# Changing a minibinder against RlpA, round by round

The target is the bacterial endolytic peptidoglycan transglycosylase RlpA.

Target sequence: MRKRNRWLLKTILSISLMSFYSFSLAKADRPDVAQLRKAGVASYYNDKYHGRTTTSGEVYDKNSLTAAHNSLPLGTRLRVTNLKNNRSVIVKVNDRMHRSNKRLIDLSKKAAKELGFIKAGLTKVKIEILKNT

Starting binder sequence: EEEDEEEADKEYSELISGFSLEELREMAEAYRQVIREWAADGDDDDDEDLKRLQRNYRIVLALIEERERAAQ

A model of the two together, with the target as the first chain:
């Protein structure tokens, strides 16, 4: 007499292994972390802020490559890319914006000059966190 | 002089022509806040930079209105 249970057990095991493997791989392939906006609107500091103390305690220098961001740690280095012309620049986060501010990032004037959006005043950018080292 | 501002308007209009309605609304809110921040420190600073921002803001608003009409 043939045992149906042996065939059924093999089938169940095979399905379970495929399901488990797929679930683990799908979880590992979810790189999207909603805690960080990676694209948005950038502006730059008005010249009148030159010489004022930033949140980090550093003095804002319009000729340095710096930025204000509300959630990244102070000292974070970012690659900022202007999505309208593909220019990019590396900045250090040393300041915060007012919490009612909806912009992604405020840039030093030097950074905005290098990104080519002084005349526009604002642009769409993406940001990429640079690894330490 | 007037031709330079018209050329700048044309350049900006082309720059934003590819924005989605949601992106244009985000840009408009950002322009509104920045213009208010820049204007709050008096009127004797470089008015030409502020005027350029205000013109760009109006161009964004006009494009939003056009697209909202087209969506109705």
């Amino acid at each position: 007499m043939r045992k149906r249970n042996r065939w059924l057990l093999k089938t169940i095991l095979s399905i379970s292994l495929m399901s488990f493997y797929s679930f683990s791989l799908a979880k590992a392939d979810r790189p999207d972390v909603a805690q960080l906006r990676k694209a948005g609107v950038a502006s730059y500091y008005n010249d009148k802020y030159h010489g004022r103390t930033t949140t980090s305690g550093e003095v804002y220098d319009k000729n340095s490559l710096t930025a204000a961001h509300n959630s990244l740690p102070l000292g974070t280095r970012l690659r900022v890319t202007n999505l309208k012309n593909n220019r990019s620049v590396i900045v250090k986060v040393n300041d915060r914006m007012h919490r009612s501010n909806k912009r992604l990032i405020d840039l030093s004037k030097k950074a905005a000059k290098e990104l080519g959006f002084i005349k526009a005043g604002l642009t769409k950018v993406k940001i990429e966190i640079l690894k330490n080292t | 002089e007037e031709e330079d501002e018209e050329e700048a308007d044309k350049e900006y209009s082309e720059l934003i022509s590819g924005f989605s309605l949601e992106e244009l609304r985000e840009m408009a809110e950002a322009y509104r806040q920045v213009i208010r921040e820049w204007a709050a420190d008096g009127d004797d600073d470089d008015d030409e930079d502020l005027k350029r921002l205000q013109r760009n803001y109006r161009i964004v608003l006009a494009l939003i209105e056009e697209r909202e009409r087209a969506a109705q």

All structures and binding outcomes here come from a structure prediction model, and none has been measured in the lab.

## Round 1: Y12W, L15E, V34A

Together, Y12W, L15E and V34A send computed binding sharply down. In the starting binder, Tyr12 rests against target Ala120, Leu15 against target Lys84 and Val34 against target Arg103. The variant cannot be placed reliably on the target. Enlarging one contact, charging another and trimming a third may simply disturb too much nonpolar packing at once. The starting design remains the running best.

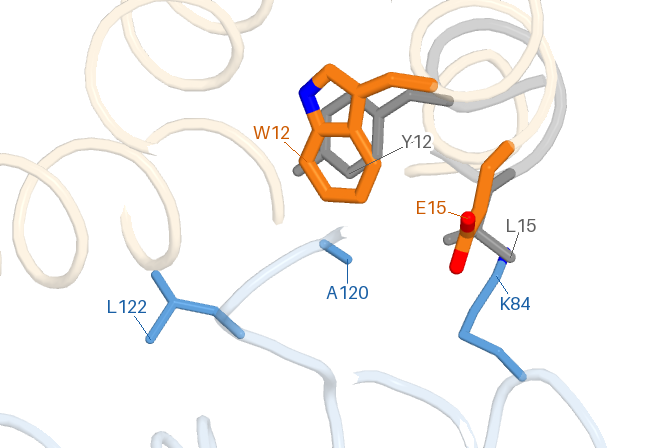
L15E and Y12W near target Lys84, Ala120 and Leu122, with old side chains gray, new ones orange and target residues blue. Throughout, dashed lines are the polar contacts of just the one model drawn; the text goes by what most predictions agree on, which may be fewer bonds.

## Round 2: L15A, L53V

With L15A and L53V, computed binding holds about level, and neither is kept. Binder Ala15 retains the backbone hydrogen bond to target Lys84 but loses leucine's packing there. Binder Leu53 sits against target Gly121, which the shorter valine only grazes. New contacts elsewhere, including a salt bridge from binder Asp49 to target Lys109, may offset the losses.

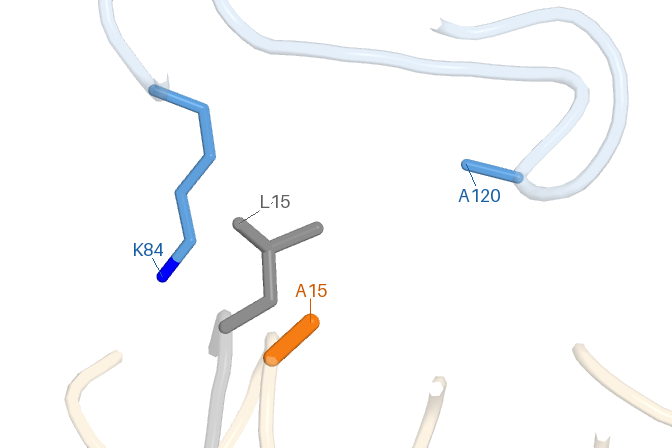
L15A beside target Lys84 and Ala120.

## Round 3: L15F, E29D, D41E

Computed binding goes down with L15F, E29D and D41E, so they are dropped. Binder Phe15 keeps target Lys84 and also reaches Thr123, while binder Asp29 loses a glancing contact with target Lys102. The longer Glu41 moves the binder's salt bridge from target Lys48 to target Arg52 and leans on target Tyr49. Binder Glu37 also loses its backbone hydrogen bond to that lysine. Letting go of target Lys48 could be the cost, though no change is tested alone.

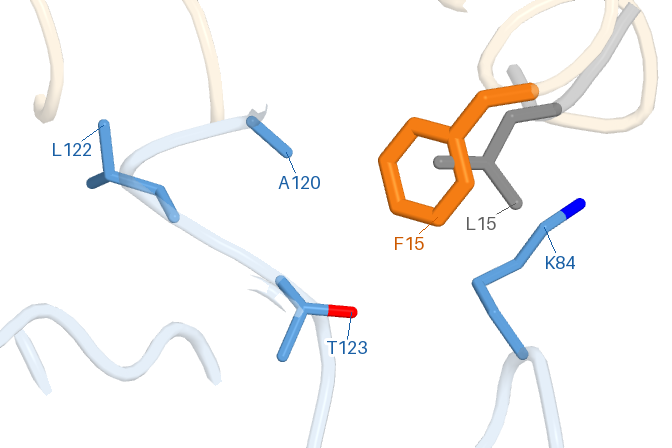
L15F among target Lys84, Ala120, Leu122 and Thr123.

## Round 4: E23Y, M27A

The pair E23Y and M27A lowers computed binding and is discarded. Binder Tyr23 lies along target Val41, Thr123 and Lys124 and hydrogen-bonds to the backbone there, but gives up glutamate's salt bridge to Lys124. Binder Met27 covers target Val41, Leu122 and Lys124, whereas alanine hardly reaches the first two. The ring's new contacts apparently cannot repay the combined loss of charge pairing and hydrophobic cover.

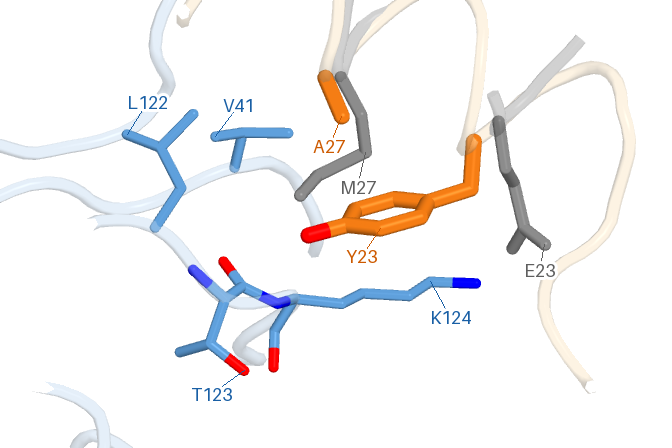
E23Y and M27A facing target Val41, Leu122, Thr123 and Lys124.

## Round 5: E23Q, E26K, R52Y

After E23Q, E26K and R52Y, computed binding falls steeply, leaving the starting design in place. Beforehand, binder Glu23 pairs with target Lys124, Glu26 lies against target Val41, and binder Arg52 runs along target Lys119. No dependable complex emerges afterward. Removing two negative charges and adding a positive one plausibly suits this lysine-rich surface poorly, and the new tyrosine may contribute too.

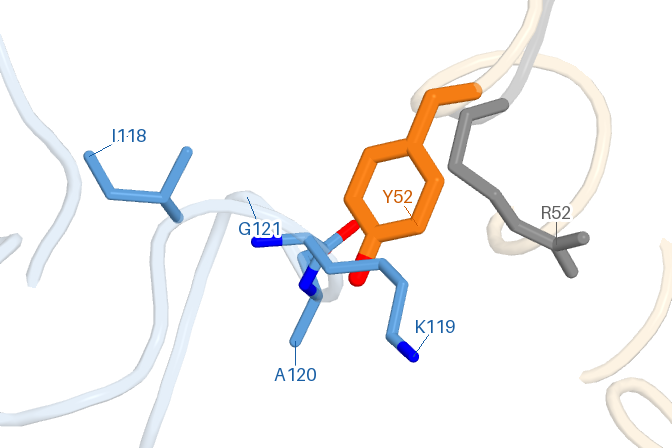
R52Y, laid onto the earlier design's pose, with target Ile118, Lys119, Ala120 and Gly121.

## Round 6: A30G, A71L

With A30G and A71L, computed binding goes up, and this becomes the running best. Binder Ala30 touches target Val41 and Arg103, while glycine only skims target Arg103 and Leu122. Binder Val34 now reaches target Leu122, although binder Leu15 loses its hydrogen bond to target Lys84.

Glycine usually destabilizes a helix, but losing a methyl group here might let neighboring residues settle closer. Binder position 71 makes no lasting target contact either way, yet its contribution cannot be excluded.

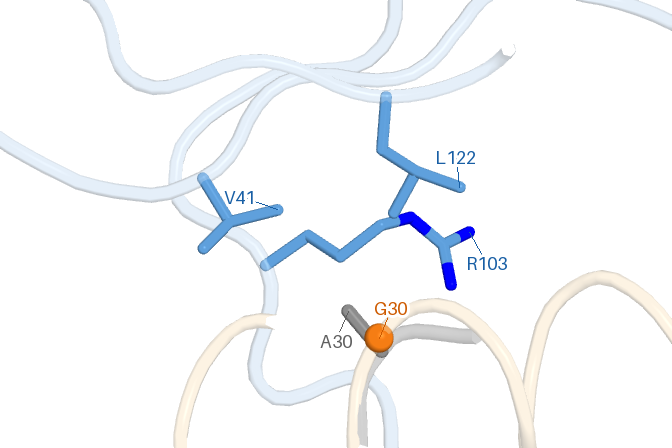
A30G opposite target Val41, Arg103 and Leu122.

## Round 7: V34D, W38T

V34D and W38T bring a large drop in computed binding and are not kept. In the running best, Val34 nestles against target Arg103 and Leu122, and Trp38 against target Tyr44 and Asn46. The variant's placement is uncertain. A likely explanation is that aspartate puts a charge beside a hydrophobic leucine, while threonine cannot replace the broad face of tryptophan.

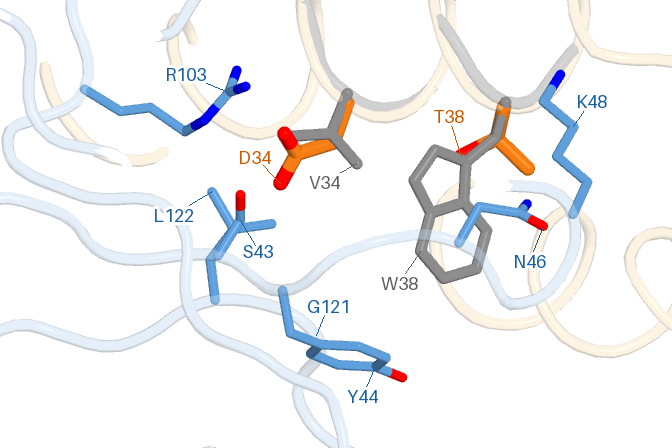
V34D and W38T, laid onto the earlier design's pose, near target Tyr44, Asn46, Arg103 and Leu122.

## Round 8: E23Q, L53R

Computed binding goes far down with E23Q and L53R, so the running best stands. There is no trustworthy pose to inspect. Glutamine cannot reproduce binder Glu23's salt bridge with target Lys124, and arginine brings a long, charged chain to where binder Leu53 meets target Gly121. Either could account for the fall.

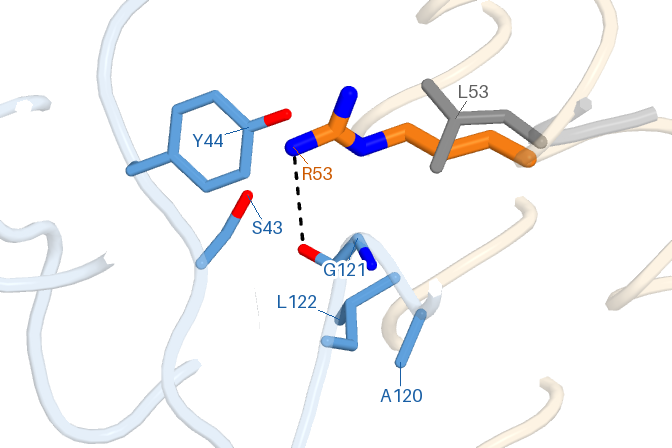
L53R near target Ser43, Tyr44, Gly121 and Leu122.

## Round 9: E23G, E37F

Combining E23G with E37F cuts computed binding severely, and both are dropped. These changes remove the binder glutamates that pair with target Lys124 and Arg103, respectively, and the variant finds no convincing position. Losing both salt bridges is a reasonable explanation, and glycine may also loosen the helix.

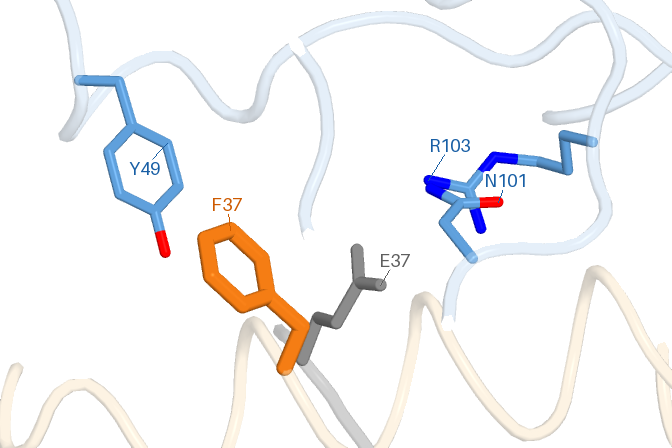
E37F beside target Tyr49, Asn101 and Arg103.

## Round 10: E11I, E37K

E11I plus E37K takes computed binding a long way down, and the running best is unchanged. Binder Glu11 has no stable target partner at this stage, whereas binder Glu37 pairs with target Arg103. Repulsion between the new lysine and that arginine is the natural suspect, but the variant's contacts cannot be read reliably and the changes are not separated.

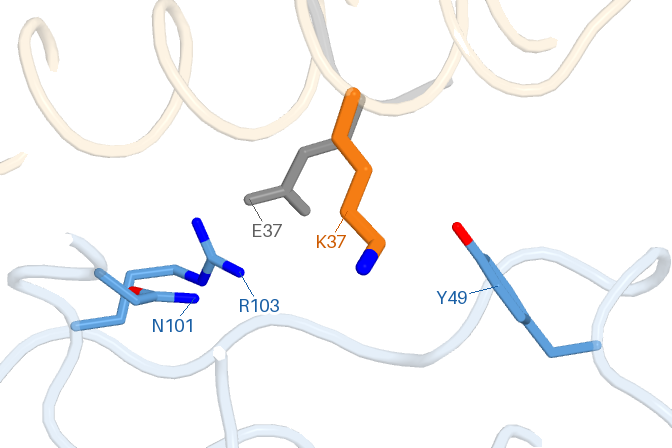
E37K, laid onto the earlier design's pose, with target Tyr49, Asn101 and Arg103.

## Round 11: Y12F, D47P

Y12F and D47P leave computed binding essentially unchanged and are not carried forward. Binder Phe12 sits on target Ala120 as tyrosine does, suggesting that the hydroxyl is dispensable. Position 47, in a binder loop, has no persistent target contact as either aspartate or proline.

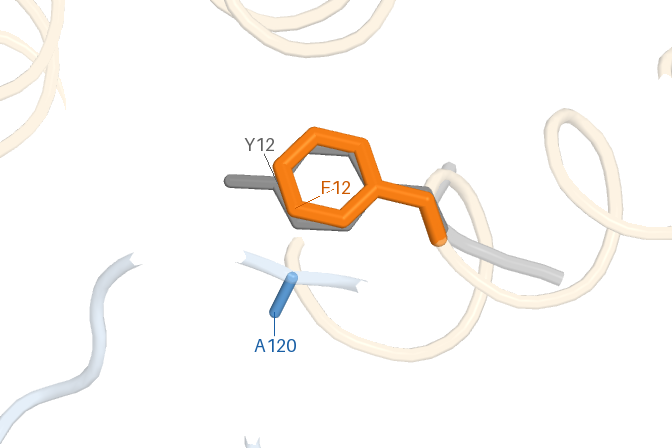
Y12F next to target Ala120.

## Round 12: F19Y, Q33E, L53M

Computed binding rises with F19Y, Q33E and L53M, and all three join the running best. Binder Tyr19 touches target Lys124 as well as Lys84, and binder Met53 extends from target Gly121 to Leu122. Binder Gln33 hydrogen-bonds to the backbone of target Ser100 and Lys102. Glutamate keeps the latter bond, lies against target Asn101 and Lys102, and adds a salt bridge to target Arg103.

Elsewhere, binder Glu11 regains a salt bridge to target Lys119, and binder Leu15 its hydrogen bond to target Lys84. An extra acid facing a basic loop makes chemical sense, as does broader packing, but the credit belongs to the set.

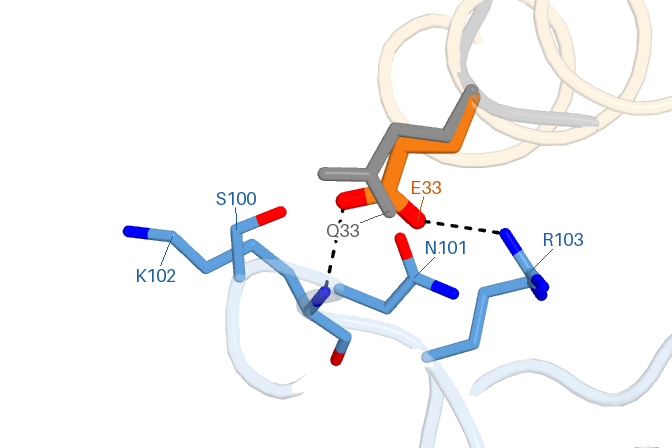
Q33E, with the old binder laid onto the new pose, alongside target Ser100, Asn101, Lys102 and Arg103.

## Round 13: A8V, E23V, E26K

With A8V, E23V and E26K, computed binding plunges, and the set is discarded. In the running best, Glu23 and Glu26 both form salt bridges with target Lys124, while Ala8 merely brushes target Lys119. The variant has no well-defined placement, probably because Lys124 loses both acidic partners and faces another lysine.

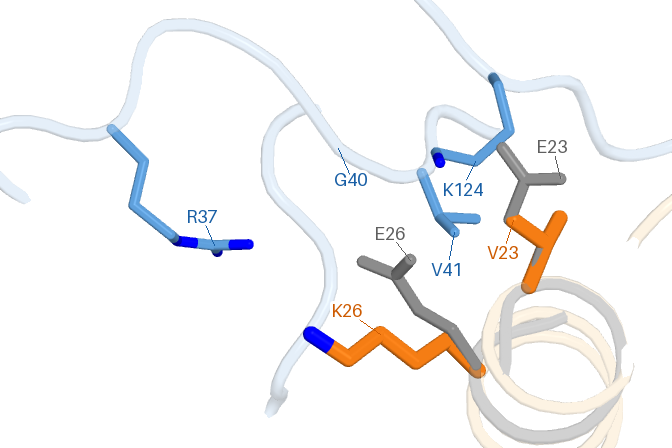
E26K and E23V, laid onto the earlier design's pose, near target Arg37, Gly40, Val41 and Lys124.

## Round 14: E29L, E37L

E29L and E37L hardly move computed binding, so neither is adopted. Binder position 29 loses only a faint contact with target Lys102. Binder Leu37 rests on target Tyr49, giving up glutamate's hydrogen bonds to target Lys48 and Asn101 and its salt bridge to Arg103. It also removes a negative charge from near target Asp106. That relief, along with binder Glu33 now being available to pair with target Arg103, may explain the tolerance.

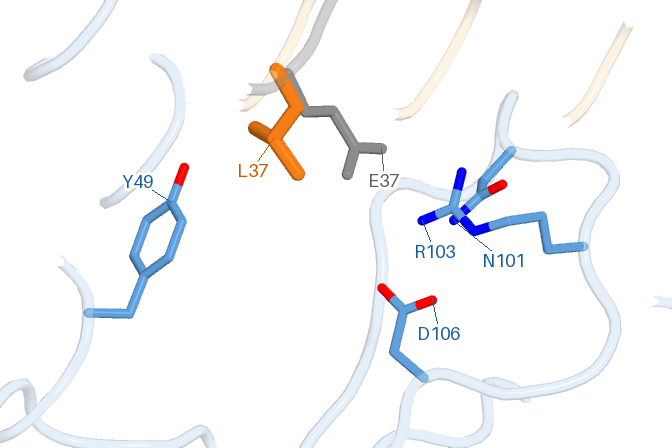
E37L among target Tyr49, Asn101, Arg103 and Asp106.

## Round 15: M53L, V60I

Computed binding stays about the same with M53L and V60I, and the running best keeps Met53 and Val60. Binder Leu53 still meets target Gly121 but no longer Leu122, and binder position 60 stays out of regular contact. Elsewhere, a salt bridge to target Lys109 disappears and one to Lys102 forms. This hints that methionine is not essential to the gain in round 12.

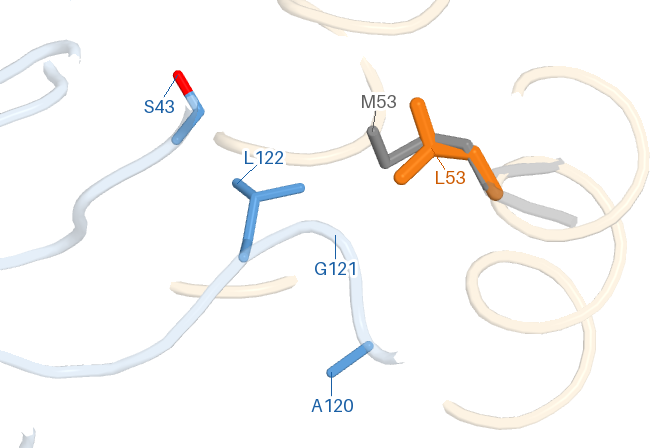
M53L beside target Ser43, Ala120, Gly121 and Leu122.

## Round 16: Y31F, E37N, D49Q

The set Y31F, E37N and D49Q leaves computed binding roughly flat and is not kept. Binder Phe31 stays on target Leu122 but loses tyrosine's hydrogen bond to the backbone of target Ala120. Binder Asn37 retains only the backbone hydrogen bond to target Lys48. Binder Gln49 trades a salt bridge with target Lys109 for hydrogen bonds to target Tyr44 and the Ile118 backbone. Reduced repulsion from target Asp47 and Asp106 may balance the lost bonds.

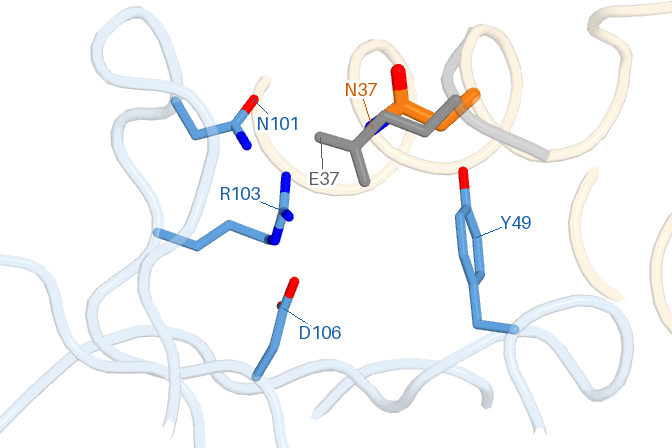
E37N with target Tyr49, Asn101, Arg103 and Asp106.

## Round 17: E29Q, E37N

E29Q and E37N produce no clear shift in computed binding, so the running best carries on. Binder Gln29 makes fuller contact with target Lys102 than glutamate does. Binder Asn37 replaces its predecessor's polar network with a backbone hydrogen bond to target Tyr49. Again, a neutral residue seems acceptable here when binder Glu33 is present.

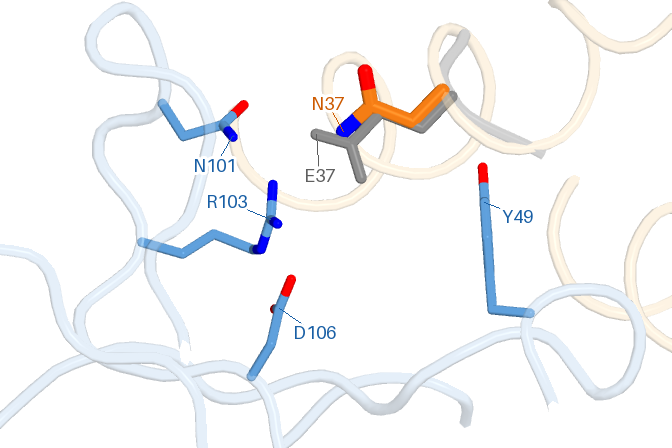
E37N shown against target Tyr49, Asn101, Arg103 and Asp106.

## Round 18: A8W, G18Q, E37R

A8W, G18Q and E37R push computed binding down and are dropped. Binder Trp8 gains packing against target Lys119 and Ala120, while binder Gln18 loses glycine's marginal contact with target Lys84. Binder Arg37 hydrogen-bonds to target His98 and Ser100 in place of the salt bridge to Arg103. The binder also loses Glu11's pairing with target Lys119 and Val34's contact with target Leu122. Charge reversal at 37 is suspect, as in round 10, though the bulky tryptophan could also unsettle its neighbors.

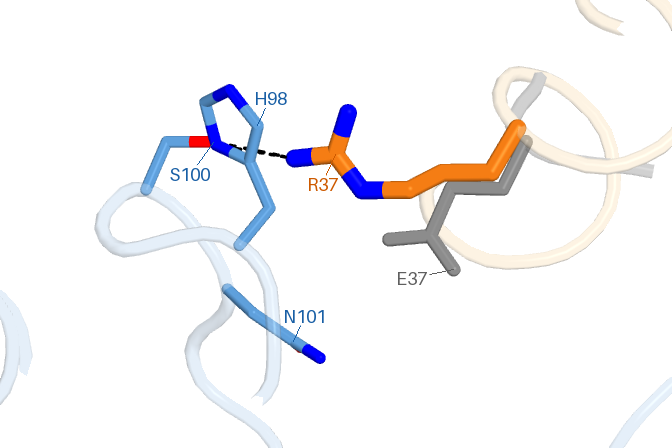
E37R, with the old binder laid onto the new pose, near target His98, Ser100 and Asn101.

## The design with F19Y, A30G, Q33E, L53M and A71L

The overall best is the round 12 design, which also carries the round 6 changes. Its computed binding is up from the start, and its interface is predicted with confidence.

Final binder sequence: EEEDEEEADKEYSELISGYSLEELREMAEGYREVIREWAADGDDDDDEDLKRMQRNYRIVLALIEERERALQ

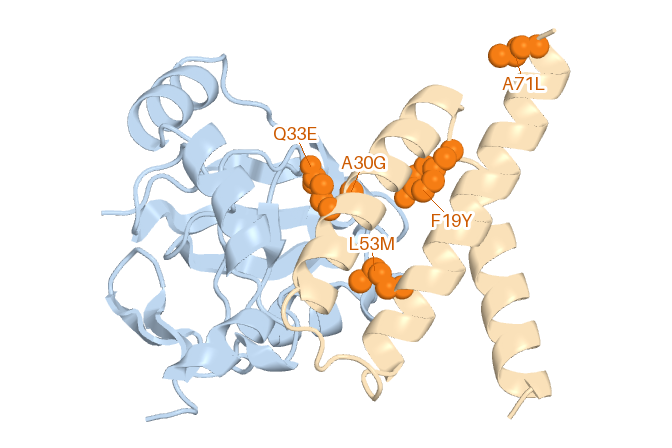
The whole final complex, with the target pale blue, the binder pale orange and side chains that differ from the start as orange spheres.

## What RlpA wants from a binder

The predictions favor an acidic helix facing the target's basic residues: binder Glu23 and Glu26 at target Lys124, and binder Glu33 at target Arg103. Every variant lacking Glu23 has lower computed binding, although each includes other changes. With Glu33 present, binder position 37 accepts glutamate, leucine or asparagine.

They also favor nonpolar cover over target Val41 and the Ala120 to Leu122 stretch. The binder supplies it with Met27, Val34, aromatic rings at 12 and 31, and leucine or methionine at 53, while its Trp38 covers target Tyr44 and Asn46. Glycine at binder position 30 and tyrosine at 19 belong to favored combinations, without individual proof.

The changes to avoid, going by these predictions, are removing the acid at binder position 23, placing positive charge at 26, 37 or 53, and shrinking or charging the nonpolar contacts at 27, 34 and 38.